Side-chain changes in a nanobody designed against AF_1724

An arginine at the end of a helix, next to a methionine, marked the largely helical site examined on AF_1724, an uncharacterized protein of Archaeoglobus fulgidus. All structures and binding effects here were model predictions, and experiments might show otherwise.

Target sequence: MEEKFRNCILGLAVGDALGMPVEGLSIENIRQLYGEVRDFLPSPYGDLNAGEWTDDTEQMVVLAESILETVYFDPENFAERLKRWFLETNSRRIGPSSTKAISNLMRGVHWTRAGVFSDTCGAAMRVAPIGLVYHFSLNLVERYAEISARVTHTGTAAIGGAVAVAVAIACNVLDFSDEEMLEEVLRRVEAYDNLLAEKIRYANEISDRDVEYAVEKLGNSISSLDVVPMAFYSYFAGKDFEESLIKAVNAGGDADSIAAICGAIKGAKGFAIPERWLEGLKDREFLEELATKLYELHMRIVKLT

Starting nanobody (VHH): QVQLQESGGGLVQAGGSLRLSCAASGFTFSEDAMGWYRQAPGKEREFVAAITSGGDTYYADSVKGRFTISRDNAKNTVYLQMNSLKPEDTAVYYCAAMYTEGYRYTEYWGQGTQVTVSS

Here is the predicted structure of the unmutated complex.
């Protein structure tokens, strides 16, 4: 169990760092510049070094630290920590919907009203700690994932995307088969957004097709309607962690979020992360310690109930 | 366009005080958060203090209890009162506005004012 927590957190960060250099590029642009991305690269914009991650991992850490403090998910605590993170971060890669929602919080808007009507993937990309800590109850995982998304996003695909990712992680920690996990994800997501549920189902159906076909059918924009299905496609299409992450990164578009989510879901299943990626990852020891703290919190909660 | 002008920097002895000011124009000052950041030579810019439009204040742990941020909406000015200054407070101090228009977020920075704390 603890290894699954570790690989989920590290897998998210590895995916983020792998996708970071190619964010916004098409598949064709990636082929022309790099051929196939298989390892960490520095940002072409000079803002980040190889193995450094972005707001995806940073916001996941914010959510993790919030629940480590409060034990149960507290949206007021999470909103307060997002404001502090936004003020203190040096990241220039914060998504537009998250930026607007946090700006509303900073203007004194209560968290129940600060979220923006948007389907961007910012809620799904950070939700992994909820799926890990509360995996003992899929209903609680769903509830907390929904509420955590609403702090910044009110779009149905954004909320459904956060639920999909959190539930998939929880199912994988519980050793569900891919079929059982997908069934649980689809049943819950369709209550939020039917199109998202259909695209996730289709991601599984086309898992034998190449990445170019998948991007054509599912998309690679910053929308949860694209990112979440592409992350599920990459999860199903790869035989191991490495194959899944290479497919996710080389999808282009919002590649860091596609790969971060894929890496989280794949890591939660217990797939081993290539050591070369762990050796190059920024703040590996911090992330490992974070995963251990989340595991210890989970164990403390289940002993009390 | 957003314009920010910092003033009040200078040389001060350890334990002394300075008050920084930032005059702002080109946006609705009373509706946006304002902040102070600093950058020492060879280091990354770091957060110092922020004040929201609602008047809530935030401080870096390194300055909490010593620095006070405030705003005067009538003068479109944000202040940083710095007390009990230490040599490690030596940096260029930047005023920042956290301006939003629709979904677009933009940070605007002043030119900075040097604060030097001698031991």
């Amino acid at each position: 169990m603890e290894e699954k927590f570790r690989n989920c957190i590290l897998g998210l960060a590895v995916g983020d760092a792998l996708g970071m250099p190619v964010e916004g590029l098409s598949i064709e642009n990636i082929r022309q510049l790099y051929g196939e991305v298989r390892d960490f690269l520095p940002s072409p914009y000079g803002d980040l070094n190889a193995g450094e991650w972005t707001d995806d991992t940073e916001q996941m850490v914010v959510l993790a630290e919030s629940i480590l403090e409060t034990v149960y998910f507290d949206p007021e605590n999470f909103a307060e920590r997002l404001k502090r993170w936004f003020l203190e971060t040096n990241s220039r890669r914060i998504g537009p919907s998250s930026t607007k929602a946090i700006s509303n919080l900073m203007r004194g808007v209560h968290w129940t009203r600060a979220g923006v009507f948007s389907d961007t993937c910012g809620a799904a990309m950070r939700v992994a700690p909820i799926g890990l800590v509360y995996h003992f109850s899929l209903n609680l995982v769903e509830r907390y994932a929904e509420i955590s998304a609403r702090v910044t996003h009110t779009g149905t695909a954004a909320i459904g995307g956060a639920v999909a990712v959190a539930v998939a992680i929880a199912c994988n920690v519980l050793d569900f088969s891919d079929e059982e996990m997908l069934e649980e994800v689809l049943r819950r997501v369709e209550a939020y957004d039917n199109l998202l549920a259909e695209k996730i189902r289709y991601a599984n159906e086309i898992s034998d097709r190449d990445v170019e076909y998948a991007v054509e059918k599912l998309g690679n924009s910053i929308s949860s309607l694209d990112v979440v299905p592409m992350a599920f496609y990459s999860y199903f299409a790869g035989k191991d962690f490495e194959e899944s992450l290479i497919k996710a990164v080389n999808a282009g578009g919002d590649a860091d979020s596609i790969a971060a989510i894929c890496g989280a879901i794949k890591g939660a299943k217990g797939f081993a992360i290539p050591e070369r990626w762990l050796e190059g990852l920024k703040d590996r020891e911090f992330l490992e310690e974070l995963a251990t703290k989340l595991y210890e919190l989970h164990m403390r909660i289940v002993k009390l109930t | 366009q957003v314009q920010l002008q910092e003033s009040g920097g200078g040389l001060v002895q350890a334990g002394g005080s300075l008050r920084l000011s930032c005059a702002a124009s080109g946006f609705t000052f009373s509706e946006d958060a304002m902040g102070w950041y600093r950058q020492a030579p060879g280091k990354e810019r770091e957060f110092v203090a922020a004040i929201t439009s609602g008047g809530d204040t935030y401080y870096a742990d390194s300055v909490k209890g010593r620095f006070t941020i405030s705003r005067d909406n009538a003068k479109n000015t944000v202040y940083l009162q710095m007390n009990s200054l230490k040599p490690e407070d030596t940096a260029v101090y930047y005023c920042a506005a956290m301006y939003t228009e629709g979904y677009r977020y933009t940070e605007y920075w002043g030119q900075g004012t040097q604060v030097t704390v001698s031991s």

Residues were numbered sequentially along each chain, not by an antibody scheme. Each step was made on, and compared with, the best design so far, called the reference. All changes were in the binder, and target residues are identified as such.

1. Glutamine in place of Gly54 and aspartate in place of Tyr58, both in CDR2, gave a design that was probably inferior by the score. Neither it nor the starting nanobody could be placed reliably on the target, so contacts offered no explanation. The start remained the reference.

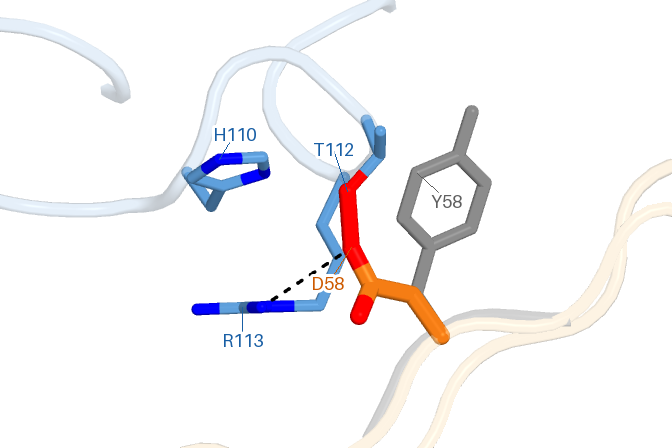
Aspartate (orange) in place of Tyr58 (gray), with the old binder laid onto the new pose and target His110, Thr112 and Arg113 in blue. These views use one predicted model apiece and draw its polar contacts as dashes; a bond that most other predictions lack is treated as absent in the text.

2. Isoleucine in place of Glu31, in CDR1, was expected to enhance affinity greatly. The binder now adopted a defined pose, yet Ile31 made no consistent contact with the target. The gain may therefore have come from removing the glutamate or from an effect on loop shape. This design became the reference.

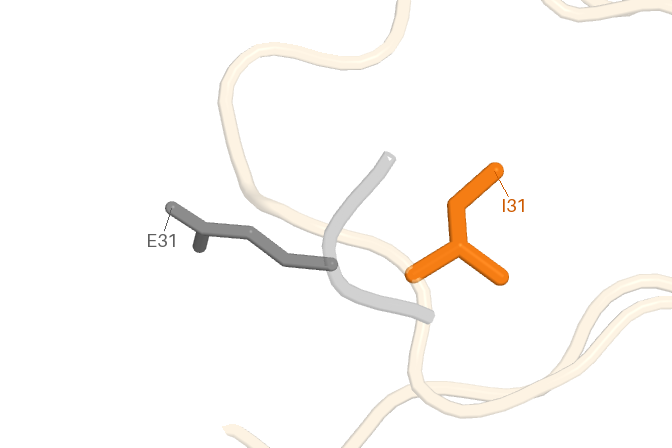
Isoleucine in place of Glu31, with the old binder laid onto the new pose and no target residue near enough to draw.

3. With serine in place of Phe27 and glutamate in place of Ser30, both in CDR1, the design was superior by the score. Position 27 had no lasting target contact in either form. Glu30 kept the backbone hydrogen bond that serine had made to target Arg107 and also lay against that residue. An acidic side chain plausibly suited the positive arginine, although the two changes were not tested separately. Both were kept.

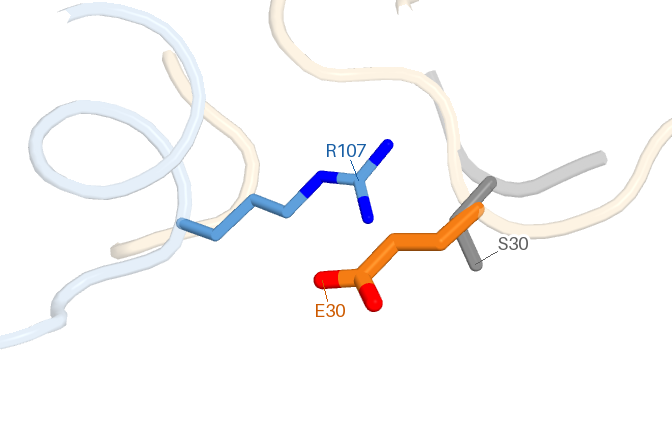
Glutamate in place of Ser30, with target Arg107.

4. Tyrosine in place of Ser53 and isoleucine in place of Gly54, in CDR2, were expected to reduce affinity. Ser53 had only grazed target Met106 and Arg107, while Gly54 had formed a backbone-to-backbone hydrogen bond with target Met106. Both larger residues rested against target Arg107, and Ile54 also against target Gly108, but that bond disappeared, as did one from the binder's Thr100 backbone to target Arg107. The added bulk may have disturbed a close fit around the helix end. The reference was retained.

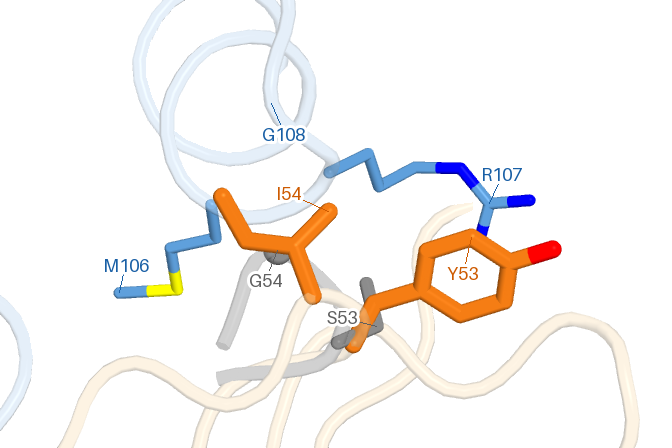
Isoleucine in place of Gly54 and tyrosine in place of Ser53, with target Met106, Arg107 and Gly108.

5. Isoleucine in place of Thr28 and serine in place of Ile31, in CDR1, proved slightly superior by the score. Position 28 still made no regular contact, and Ser31 just brushed target Arg107. Elsewhere, binder Glu44 gained a hydrogen bond to target Asn90, while binder Thr100 lost its backbone bond to target Arg107. Isoleucine was evidently not required at position 31, which suggested that losing the glutamate had mattered more in step 2. Both changes were carried forward.

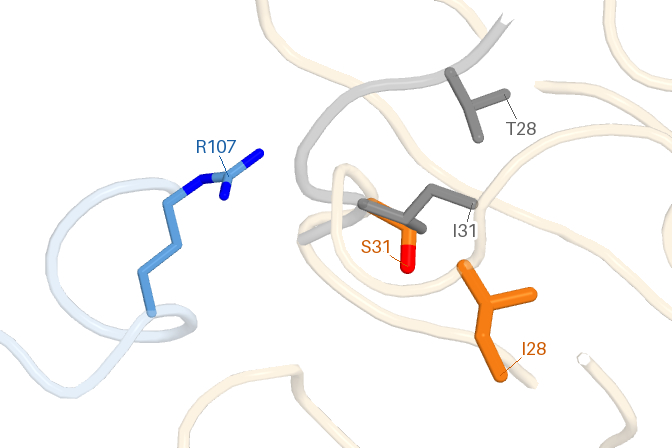
Serine in place of Ile31 and isoleucine in place of Thr28, with target Arg107.

6. Tyrosine in place of Ser27 and serine in place of Phe29 left predicted affinity essentially unchanged. Neither CDR1 position engaged the target consistently before or after, and the bond from binder Glu44 to target Asn90 was lost without evident cost. The pair was not adopted at this step.

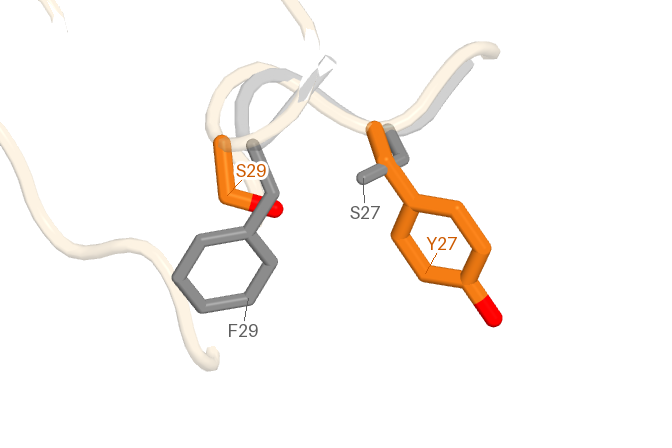
Serine in place of Phe29 and tyrosine in place of Ser27, with no target residue near enough to draw.

7. The combination of tryptophan in place of Ser53, glutamine in place of Gly54 and isoleucine in place of Tyr103 was inferior by the score. In CDR2, Trp53 leaned on target Arg107, and Gln54 met target Arg107 and Gly108 while preserving the backbone bond to target Met106. That bond thus did not require glycine. In CDR3, the Tyr103 ring had covered target Pro96, Lys100 and Val116, whereas isoleucine found no stable contact. Either this lost packing or the bulkier CDR2 could have been responsible, and all three changes were discarded.

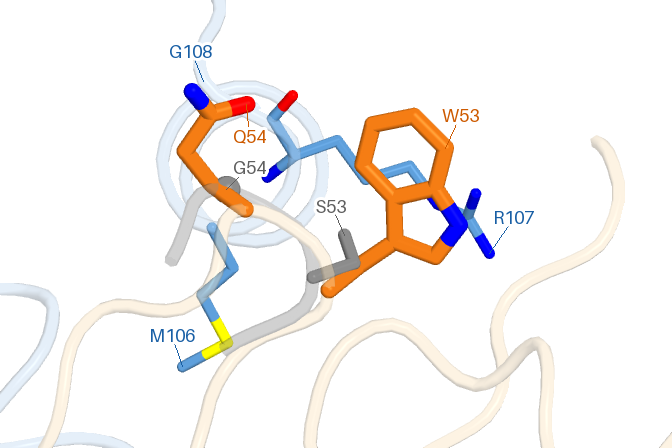
Glutamine in place of Gly54 and tryptophan in place of Ser53, with target Met106, Arg107 and Gly108.

8. Tyrosine in place of Asp32 and tryptophan in place of Ala33 (CDR1), aspartate in place of Tyr59 (CDR2) and tryptophan in place of Glu107 (CDR3) were together expected to reduce affinity greatly. Asp32 had formed a salt bridge with target Arg107, a hydrogen bond to target Ser103 and close contact with target Met106; tyrosine merely skimmed the arginine. Trp107 exchanged a salt bridge with target Arg92 for contact with target Phe86, while Asp59 kept the backbone bond to target Arg84. Trp33 pressed against target Leu87 and Met106 and bonded to the latter's backbone, but binder Thr52 lost its hold on that methionine, and binder Glu30 its bond to target Arg107. The new packing apparently could not replace the polar contacts, though no single change could be blamed. None was kept.

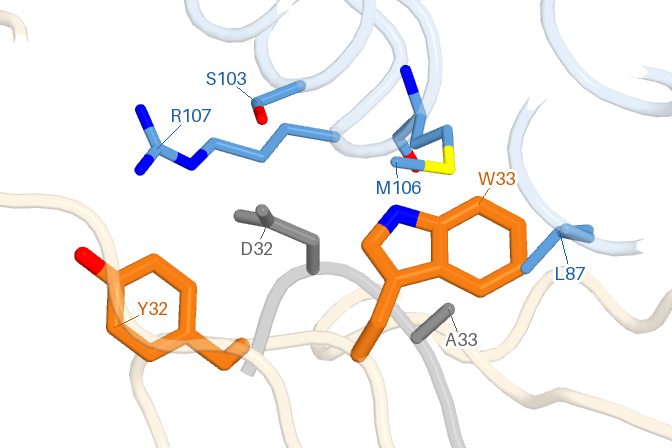
Tryptophan in place of Ala33 and tyrosine in place of Asp32, with target Leu87, Ser103, Met106 and Arg107.

9. Tyrosine in place of Ser27, serine in place of Phe29 and aspartate in place of Glu30 (CDR1), with threonine in place of Arg104 (CDR3), were expected to enhance affinity slightly. Asp30 preserved the negative charge and the backbone bond to target Arg107, and the other positions had no persistent target contact in either design. The contacts did not explain the gain. Since the first two changes had been neutral in step 6, position 30 or 104 may have contributed. All four entered the reference.

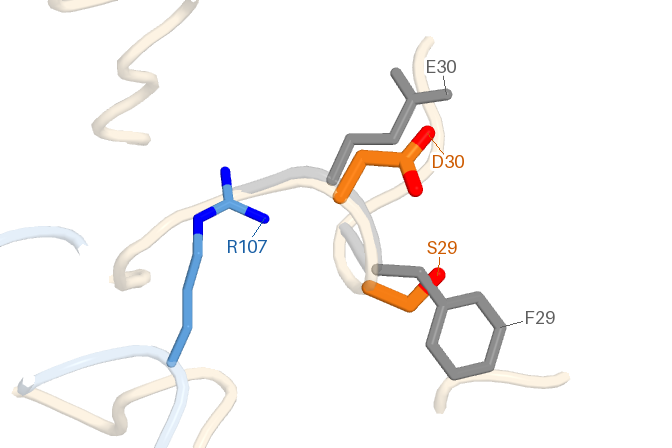
Aspartate in place of Glu30 and serine in place of Phe29, with target Arg107.

10. Phenylalanine in place of Met98, in CDR3, was about equivalent by the score. Both hydrophobic side chains sat against target Leu87, which seemed to accept either a flexible chain or a flat ring. Binder Tyr103 gained contact with target Val116, while some contacts with target Lys83, Arg84 and Asn90 lapsed. Methionine was retained.

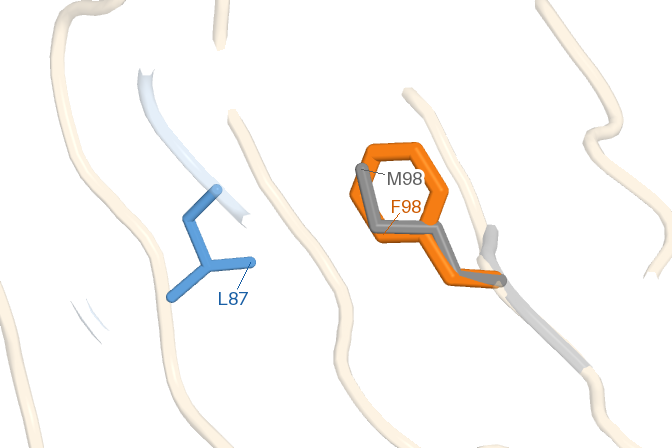
Phenylalanine in place of Met98, with target Leu87.

11. Aspartate in place of Ser29 made no appreciable difference to expected affinity. Neither residue held a contact with the target, so the added CDR1 charge presumably had no partner there. The reference stood.

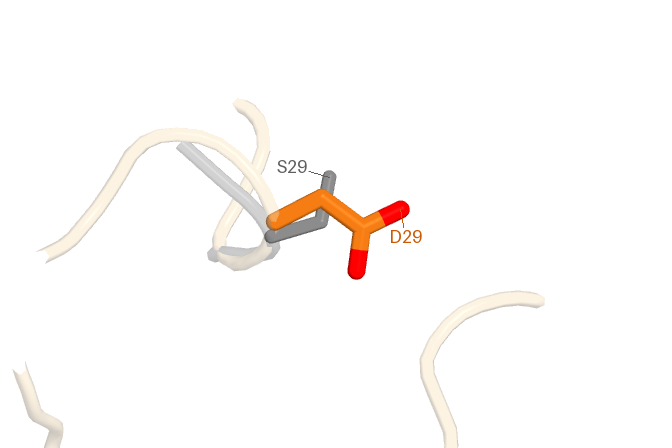
Aspartate in place of Ser29, with no target residue near enough to draw.

12. With alanine in place of Gly35 (CDR1) and isoleucine in place of Met98 (CDR3), the design was inferior by the score. Position 35 stayed out of regular contact, but Ile98 scarcely reached target Leu87, against which methionine had packed. Target Arg84 also lost its salt bridge with binder Asp61 and its bond to the backbone of binder Tyr59, although binder Tyr105 gained contacts with target Arg92. The shorter, branched isoleucine may have fitted less well than methionine or phenylalanine. Neither change was kept.

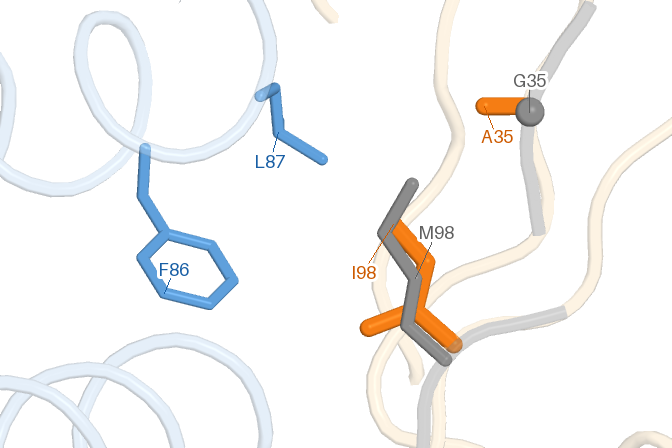
Isoleucine in place of Met98 and alanine in place of Gly35, with target Phe86 and Leu87.

13. Asparagine in place of Asp32, in CDR1, was expected to reduce affinity. The similarly sized amide kept the contacts with target Ser103 and Met106, but offered target Arg107 a hydrogen bond instead of a salt bridge. The links from binder Glu44 to target Asn90 and from binder Glu107 to target Arg92 were also lost. This isolated change suggested that the negative charge itself mattered, and Asp32 stayed.

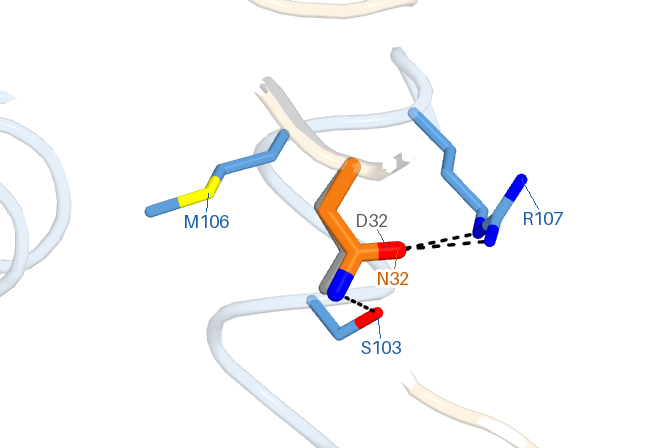
Asparagine in place of Asp32, with target Ser103, Met106 and Arg107.

14. Alanine in place of Gly35 (CDR1) and phenylalanine in place of Tyr105 (CDR3) left the design level with the reference by the score. Phe105 still lay against target Phe86 and Thr99 and added target Arg92, so the hydroxyl appeared dispensable; binder Glu44 lost its bond to target Asn90. Ala35 again made no lasting contact, and its tolerance here pointed to Ile98 as the likelier liability in step 12. The reference was unchanged.

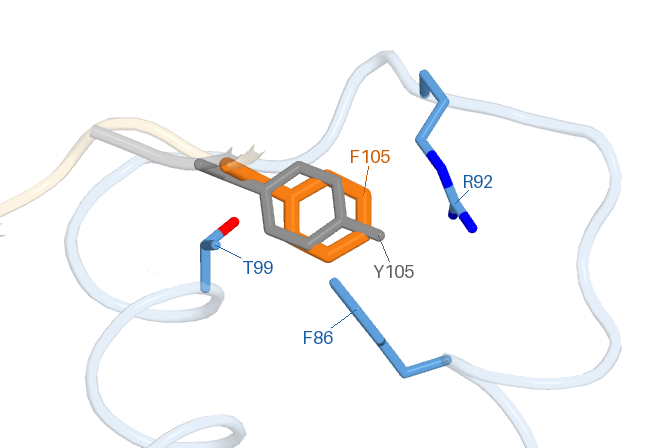
Phenylalanine in place of Tyr105, with target Phe86, Arg92 and Thr99.

The best design was that of step 9, which was far superior to the start by the score and had a confidently predicted interface. It differed from the start by Tyr27, Ile28, Ser29, Asp30, Ser31 and Thr104.

Final sequence: QVQLQESGGGLVQAGGSLRLSCAASGYISDSDAMGWYRQAPGKEREFVAAITSGGDTYYADSVKGRFTISRDNAKNTVYLQMNSLKPEDTAVYYCAAMYTEGYTYTEYWGQGTQVTVSS

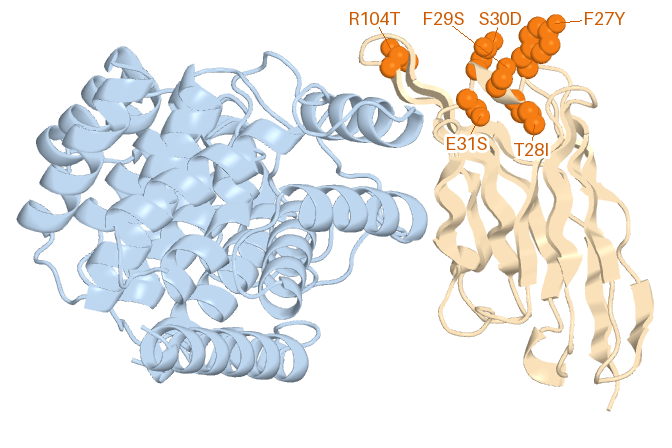
The final complex, with the target pale blue, the binder pale orange and the side chains that differ from the start as orange spheres.

Overall, the predictions favored acidic partners for the target's basic residues. The best-supported was binder Asp32, paired with target Arg107, which also bonded to the backbone of binder Asp30. Binder Asp56, Asp61 and Glu107 formed salt bridges with target Lys83, Arg84 and Arg92, respectively, but were not tested individually. Target Leu87 formed a hydrophobic center, contacted by binder Phe47, Ala50, Tyr58 and Met98, while binder Thr52 and Gly54 held the backbone of target Met106.

The favored binder had methionine or phenylalanine at position 98, an aromatic ring at 105 and, on the evidence of combined changes, tyrosine at 103 and small residues at 53 and 54. Positions 27 to 29 tolerated varied side chains. The predictions argued against glutamate at 31, loss of the negative charge at 32 and, less directly, isoleucine at 98 or added bulk at the CDR2 tip.